An isoleucine lies exposed on a strand of the target, the UvrABC system protein C of Thermotoga maritima. With leucines from a neighboring helix, it forms a nonpolar patch bordered by glutamates and lysines. The binder is a nanobody of 113 residues, numbered sequentially along the chain rather than by an antibody scheme. All structures and binding outcomes here are computational estimates, and none has been measured.

Target sequence: MKEKIRKKILLAPEEPGVYIFKNKGVPIYIGKAKRLSNRLRSYLNPQTEKVFRIGEEADELETIVVMNEREAFILEANLIKKYRPKYAVRLKDTDF

Starting binder: DVQLQASGGGSVQAGGSLRLSCVASQNISSFKVMGWYRQVPGSQRERVALIYGDIAIYAGSVEGRFTISRDNAKNSIYLQMNNLKPEDSAVYYCRAENDRNYWGQGTQVTVSS

Predicted structure:
Amino acid sequence: MKEKIRKKILLAPEEPGVYIFKNKGVPIYIGKAKRLSNRLRSYLNPQTEKVFRIGEEADELETIVVMNEREAFILEANLIKKYRPKYAVRLKDTDF
Amino acid sequence: DVQLQASGGGSVQAGGSLRLSCVASQNISSFKVMGWYRQVPGSQRERVALIYGDIAIYAGSVEGRFTISRDNAKNSIYLQMNNLKPEDSAVYYCRAENDRNYWGQGTQVTVSS
Repeated sequence: MKEKIRKKILLAPEEPGVYIFKNKGVPIYIGKAKRLSNRLRSYLNPQTEKVFRIGEEADELETIVVMNEREAFILEANLIKKYRPKYAVRLKDTDF
Repeated sequence: DVQLQASGGGSVQAGGSLRLSCVASQNISSFKVMGWYRQVPGSQRERVALIYGDIAIYAGSVEGRFTISRDNAKNSIYLQMNNLKPEDSAVYYCRAENDRNYWGQGTQVTVSS
């Protein structure tokens, strides 16, 4: 994981939001959180191959604070629909 | 310190149109999300529209009638409100986000039958 992304995770607010991992300006993973700080810290100690690969491939992390969990859900859905990020599209067949 | 100034509210008959404006004290290109929210007395503030890049998201009750737009050159966002209904009457607030939420002062919209 790049040091600038690690620093961004450590400074993430305790707010609901959406997060976007990017590589060369392209979103590779889009997720939502009840608390951005709690969710993003899981990328510092990855428990799955998917989480590990996202953290290793990314060169940028964007965070977006929203007002509540419902707004996070709606924004995440619209961003995934638009960008079709690599890891969201490449979910295993058992996840359908 | 970010300041947002909302304007363009007023009184209009049902079926009419209004255009709200929100001017920021700093370059709005630094904001990731901007939007419009509304509140009637005794209720929670609700999302009317938000814009992230070229993605616009609307509340179902206003979809097809309202359009959010962004003008970086004028440091402004707008809400074009067409075919207004009495239930659209509220105080409208603009919002901007860049790791923190910033709120404008409200502008009153009143739609009469």

The starting design, which is the first running best, touches the target with all three binding loops. CDR1 and CDR3 meet the strand from Glu62 to Val65, while CDR2 reaches from that strand to the helix bearing Leu75, Leu79 and Lys82.

The first variant is Tyr52Trp, in CDR2. The binder's tyrosine rests against target Glu62, Ile64 and Leu79 and hydrogen-bonds to Glu62. The binder with Tyr52Trp is predicted to be a far weaker hit than the running best. No reliable pose emerges. Tryptophan is larger and lacks the hydroxyl, so it plausibly disturbs both the fit and the hydrogen bond.

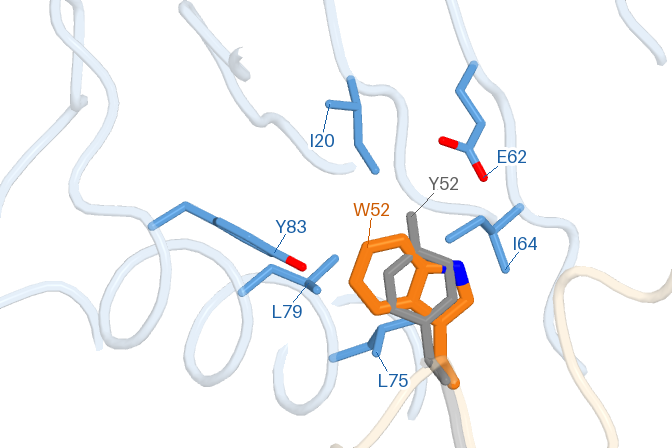
Tyr52Trp, with the old side chain in gray, the new one in orange, and target residues including Glu62, Ile64 and Leu79 in blue. These views use one predicted model apiece and draw its polar contacts as dashes; the text goes by what most predictions agree on, which may be fewer bonds.

Val33Lys/Ile55Arg replaces Val33 of CDR1, which touches target Ile64, and Ile55 of CDR2, which lies against target Leu79 and Lys82. The pair, when placed in the running best, shifts predicted binding very unfavorably. The binder cannot be placed with confidence. Either mutation could be responsible, since each brings a long, positively charged side chain to a largely nonpolar contact.

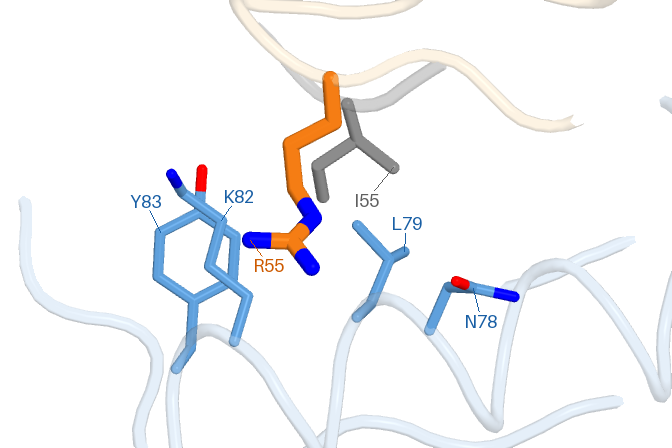
Ile55Arg, laid onto the earlier pose, beside target Asn78, Leu79, Lys82 and Tyr83.

Next is Phe31Ile/Lys32Asn/Ile55Val. In CDR1, Phe31 has no steady partner, while Lys32 touches target Glu62, hydrogen-bonds to the Thr63 backbone and sits near target Lys8. Ile55 meets target Leu79 and Lys82. What is modeled here is the triple mutation, and it appears to enhance binding, so it becomes the running best.

Asn32 hydrogen-bonds to target Glu62, and Val55 touches target Asn78, Leu79 and Lys82. The pose shifts: binder Leu50 gains target Ile64 and binder Tyr52 gains Ile20, while binder Tyr37 leaves Met67 and Glu71 and binder Ile57 leaves Asn78. Relief of lysine–lysine repulsion and a closer fit against the helix may both help, but no single mutation can be credited.

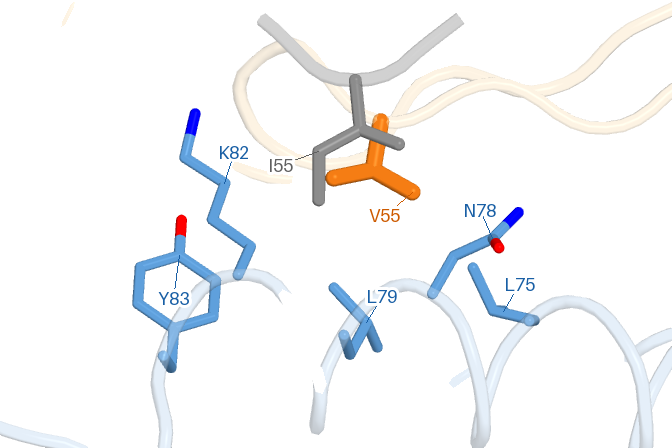
Ile55Val among target Leu75, Asn78, Leu79, Lys82 and Tyr83.

Val33Ile adds one carbon to a side chain that now only grazes target Ile64. Should the binder carry Val33Ile, its affinity is expected to rise, and the mutation is carried forward. Ile33 settles against Ile64. The extra reach probably closes a small gap while keeping the contact nonpolar.

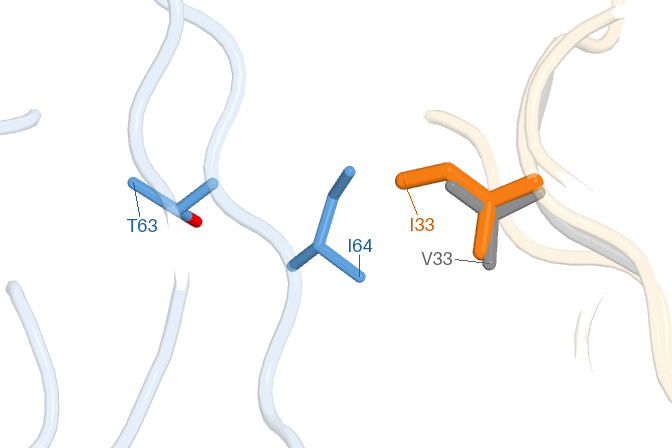
Val33Ile next to target Thr63 and Ile64.

Met34Leu changes a CDR1 residue with no lasting contact to the target. The Met34Leu variant is predicted to bind about as strongly as the running best, and it is not kept. Leucine also stays clear of the target, which likely explains why this conservative exchange matters little.

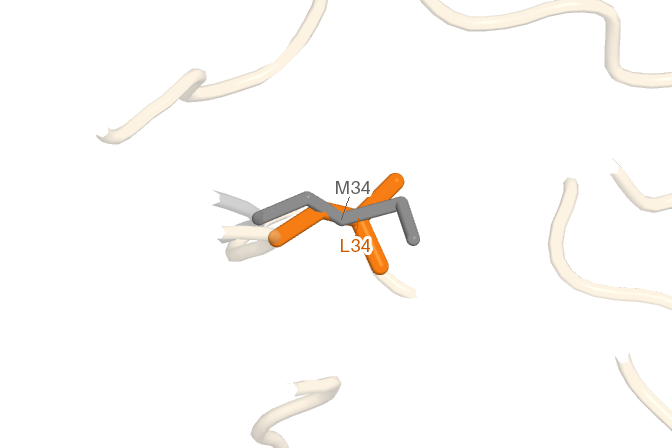
Met34Leu, with no target residue close enough to draw.

Leu50Val/Asp54Asn/Val55Pro alters CDR2. Leu50 touches target Ile64, Asp54 forms a salt bridge with target Lys82, and Val55 rests on the helix. The binder with these mutations is a much weaker predicted hit than the running best. Its pose is unresolved. Shorter reach at 50, loss of charge at 54 and a backbone constrained by proline at 55 are all possible causes.

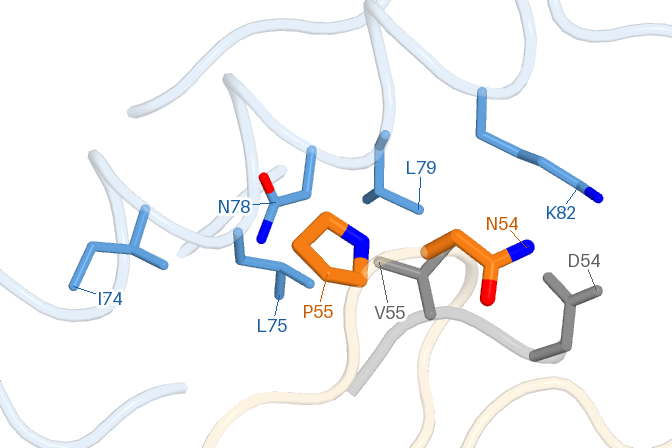
Val55Pro and Asp54Asn, laid onto the earlier pose, near target Asn78, Leu79 and Lys82.

Asp54Tyr/Val55Glu moves the negative charge one place along the loop, replacing both the salt-bridge partner of target Lys82 and the valine against Asn78, Leu79 and Lys82. Placed in the running best, the pair shifts computed binding unfavorably. Tyr54 finds no steady partner, and Glu55 touches Leu79 and Lys82 without restoring the bridge. Binder Tyr52 gains a hydrogen bond to target Lys22 but loses contact with Tyr83. The acid seems to need the right position as well as the right charge.

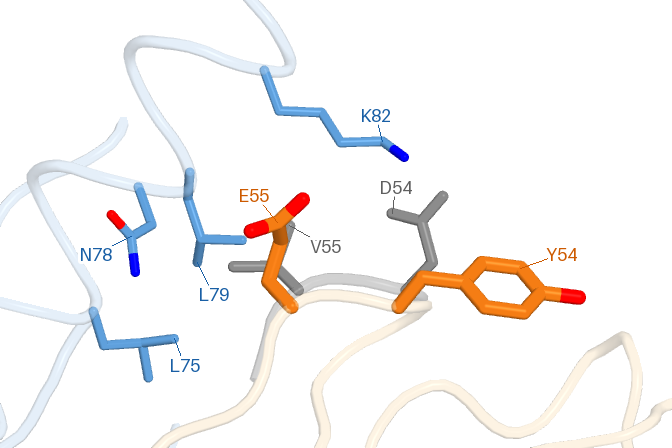
Val55Glu and Asp54Tyr facing target Leu75, Asn78, Leu79 and Lys82.

Asn32Arg/Tyr52Arg/Val55Asn replaces both hydrogen-bond partners of target Glu62, along with the valine on the helix. In the running best, Tyr52 is surrounded by target Ile20, Glu62, Ile64, Leu79 and Tyr83. When this combination is modeled, it appears to impair binding severely. No trustworthy arrangement is found. Arginine can pair with glutamate, but that prospect apparently does not make up for losing the aromatic ring and the nonpolar valine.

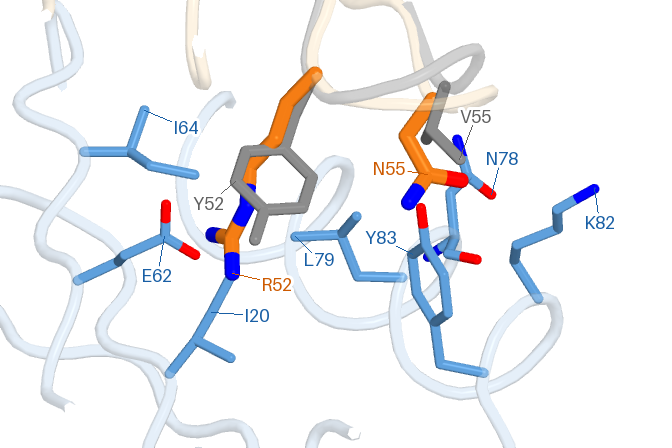
Tyr52Arg and Val55Asn, laid onto the earlier pose, with target Glu62, Ile64, Leu79 and Lys82.

Tyr52Val puts a small branched side chain in place of the ring that spans the target's strand and helix. Should the binder carry it, its predicted affinity will fall steeply. The pose becomes uncertain. Nonpolar character alone seems insufficient, as valine has neither the reach of tyrosine nor a group to bond with target Glu62.

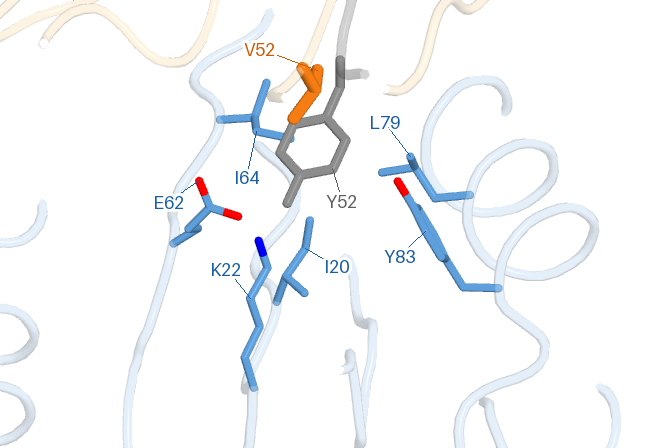
Tyr52Val amid target Ile20, Glu62, Ile64, Leu79 and Tyr83.

Val55Tyr enlarges the residue lying against target Asn78, Leu79 and Lys82. By prediction, the Val55Tyr variant probably binds far less strongly. Tyr55 touches the same residues, while binder Asn32 adds packing against target Glu62 and binder Ile57 loses target Glu71. These modest changes do not explain so large a drop, though the ring may be too bulky to sit well here.

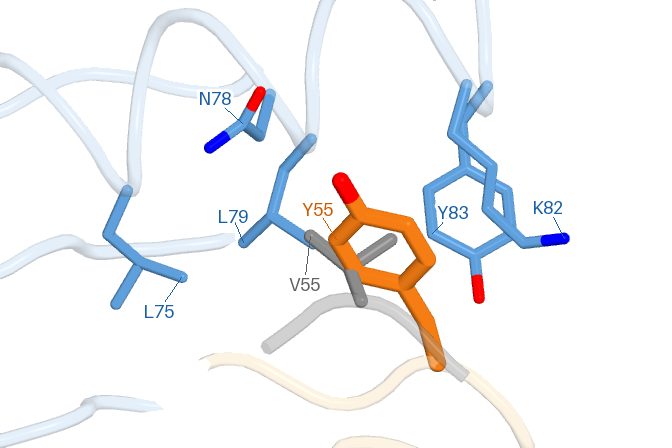
Val55Tyr against target Leu75, Asn78, Leu79, Lys82 and Tyr83.

Asn32Lys/Tyr52Phe restores the original lysine and removes the tyrosine's hydroxyl, altering both side chains that hydrogen-bond to target Glu62. The binder with this pair is computed to be a far weaker hit than the running best. It has no dependable pose. Phenylalanine keeps the ring, which suggests that the bonds to Glu62 matter, but renewed repulsion from target Lys8 could also contribute.

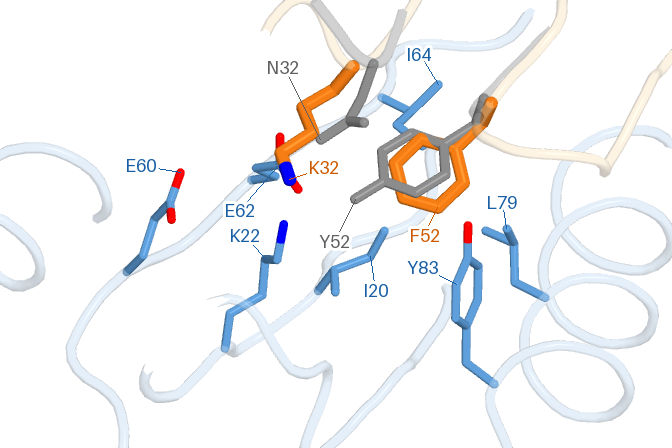
Tyr52Phe and Asn32Lys, laid onto the earlier pose, near target Lys22, Glu60, Glu62 and Ile64.

In Gly53Ser/Ile57Asn/Glu97Lys, Gly53 only brushes target Tyr83, Ile57 lies on target Glu71 and Leu75, and Glu97 of CDR3 no longer has a steady contact. This set, when placed in the running best, shifts modeled binding sharply for the worse. No clear binding mode remains. Asparagine may give up nonpolar packing, serine may strain the loop, and lysine reverses a charge, but their effects cannot be separated.

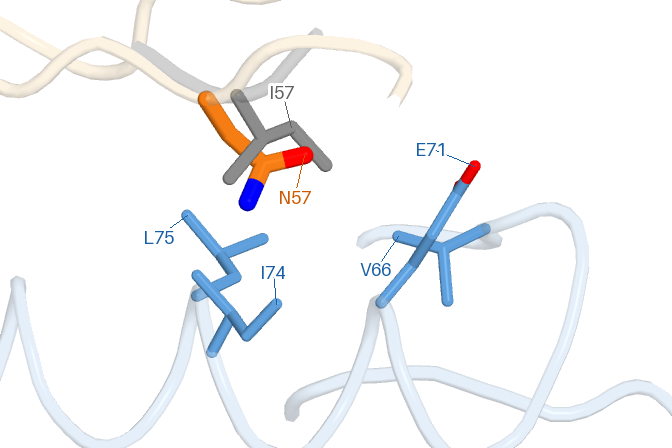
Ile57Asn beside target Val66, Glu71, Ile74 and Leu75.

Tyr52Arg/Asp54Gly replaces the ring on the nonpolar patch and the acid paired with target Lys82. What is modeled is the two together, and they appear to impair binding greatly. The complex has no convincing geometry. CDR2 presumably loses its aromatic packing and its salt bridge at once, and glycine may also loosen the loop.

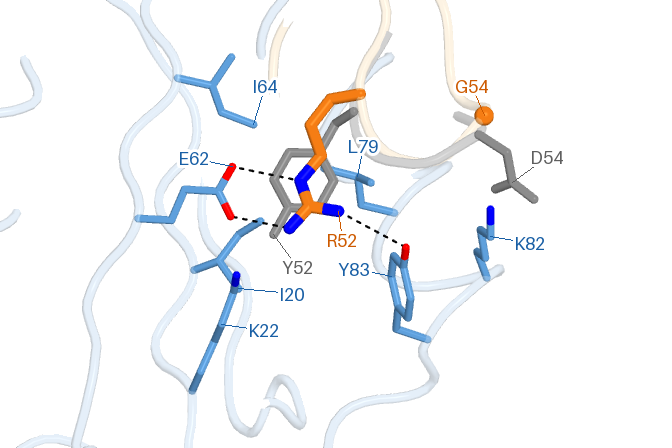
Tyr52Arg and Asp54Gly with target Glu62, Ile64, Leu79, Lys82 and Tyr83.

Asp54Leu/Ile57Tyr/Glu97Ser changes the partner of target Lys82, the isoleucine on target Glu71 and Leu75, and the unengaged CDR3 glutamate. Should the binder carry all three, its affinity is expected to fall a long way. Its placement is too doubtful to assign contacts. Leucine cannot form a salt bridge and tyrosine may crowd the helix, though neither is tested alone.

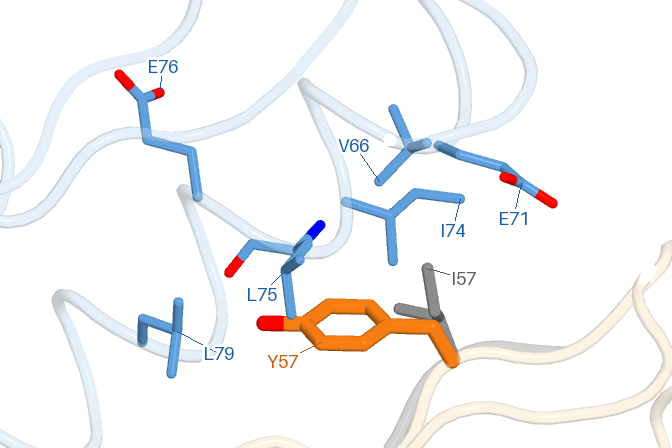
Ile57Tyr, laid onto the earlier pose, near target Glu71, Ile74, Leu75 and Leu79.

Ser30Gly removes a CDR1 side chain that makes no consistent contact with the target. The Ser30Gly variant probably binds about as strongly, as modeled, and the running best keeps its serine. Glycine makes no steady contact either, so the position appears peripheral.

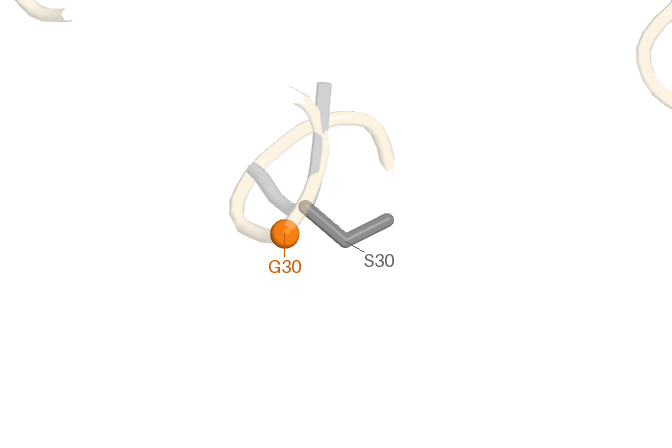
Ser30Gly, with no target residue within drawing distance.

Ala56Pro/Ile57Leu changes adjacent CDR2 residues. Ala56 skims target Asn78, and Ile57 rests on target Glu71 and Leu75. The binder with Ala56Pro/Ile57Leu is a stronger predicted hit and becomes the running best. Leu57 keeps both contacts and adds target Ile74, while Pro56 has no steady partner. Leucine branches farther from the backbone and may fit the helix better, and proline may stiffen the loop. The gain belongs to the pair.

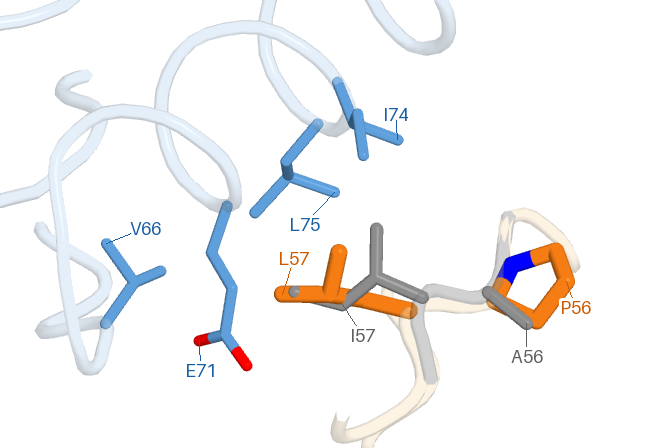
Ile57Leu and Ala56Pro beside target Val66, Glu71, Ile74 and Leu75.

Tyr52Arg now comes alone. The tyrosine still touches target Ile20, Ile64, Leu79 and Tyr83 and hydrogen-bonds to Glu62. Placed in the running best, the mutation shifts predicted binding very unfavorably. No credible pose results. Arginine is thus enough to cause a large loss here, probably because a flexible, charged chain cannot stand in for a rigid ring among mostly nonpolar neighbors.

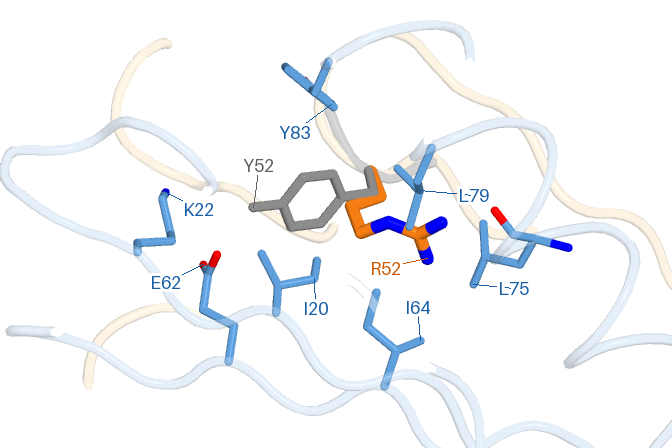
Tyr52Arg, laid onto the earlier pose, among target Ile20, Glu62, Ile64, Leu79 and Tyr83.

The overall best design carries Phe31Ile/Lys32Asn/Val33Ile/Ile55Val/Ala56Pro/Ile57Leu. It is predicted to bind far better than the starting design, and its interface is modeled with confidence.

Final binder: DVQLQASGGGSVQAGGSLRLSCVASQNISSINIMGWYRQVPGSQRERVALIYGDVPLYAGSVEGRFTISRDNAKNSIYLQMNNLKPEDSAVYYCRAENDRNYWGQGTQVTVSS

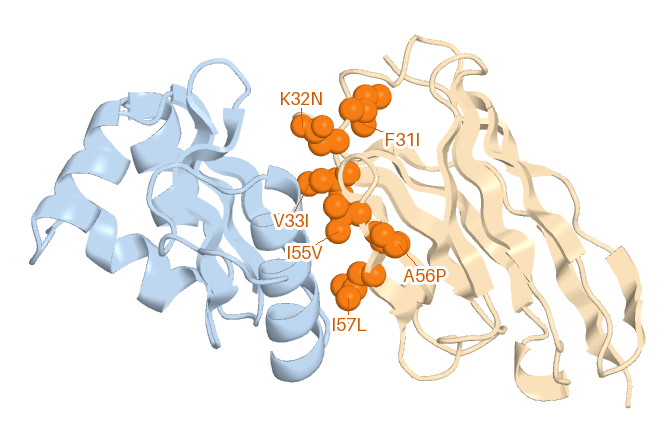
The whole final complex, with the target pale blue, the binder pale orange and side chains that differ from the start as orange spheres.

The predictions favor a binder whose CDR2 covers the nonpolar patch and pairs with the charges at its edge. Tyrosine at 52 is central, lying against target Ile20, Ile64, Leu79 and Tyr83 while bonding to Glu62. Aliphatic side chains complete the packing: isoleucine at 33 and leucine at 50 on target Ile64, and valine at 55 and leucine at 57 along the helix. Around them, asparagine at 32 bonds to target Glu62 and aspartate at 54 pairs with target Lys82. In the final model, binder framework residues Arg47 and Glu63 also form salt bridges with target Glu71 and Arg70, respectively. Among the retained mutations, only Val33Ile is shown to help by itself.

The predictions disfavor tryptophan, valine or arginine at 52 and a bulky ring at 55. They also disfavor losing the hydroxyl at 52 or the acid at 54, and placing polar or charged side chains at 33, 55 or 57, although that evidence comes only from combined mutations. The small changes at 30 and 34, which make no steady contact with the target, bring no clear predicted gain.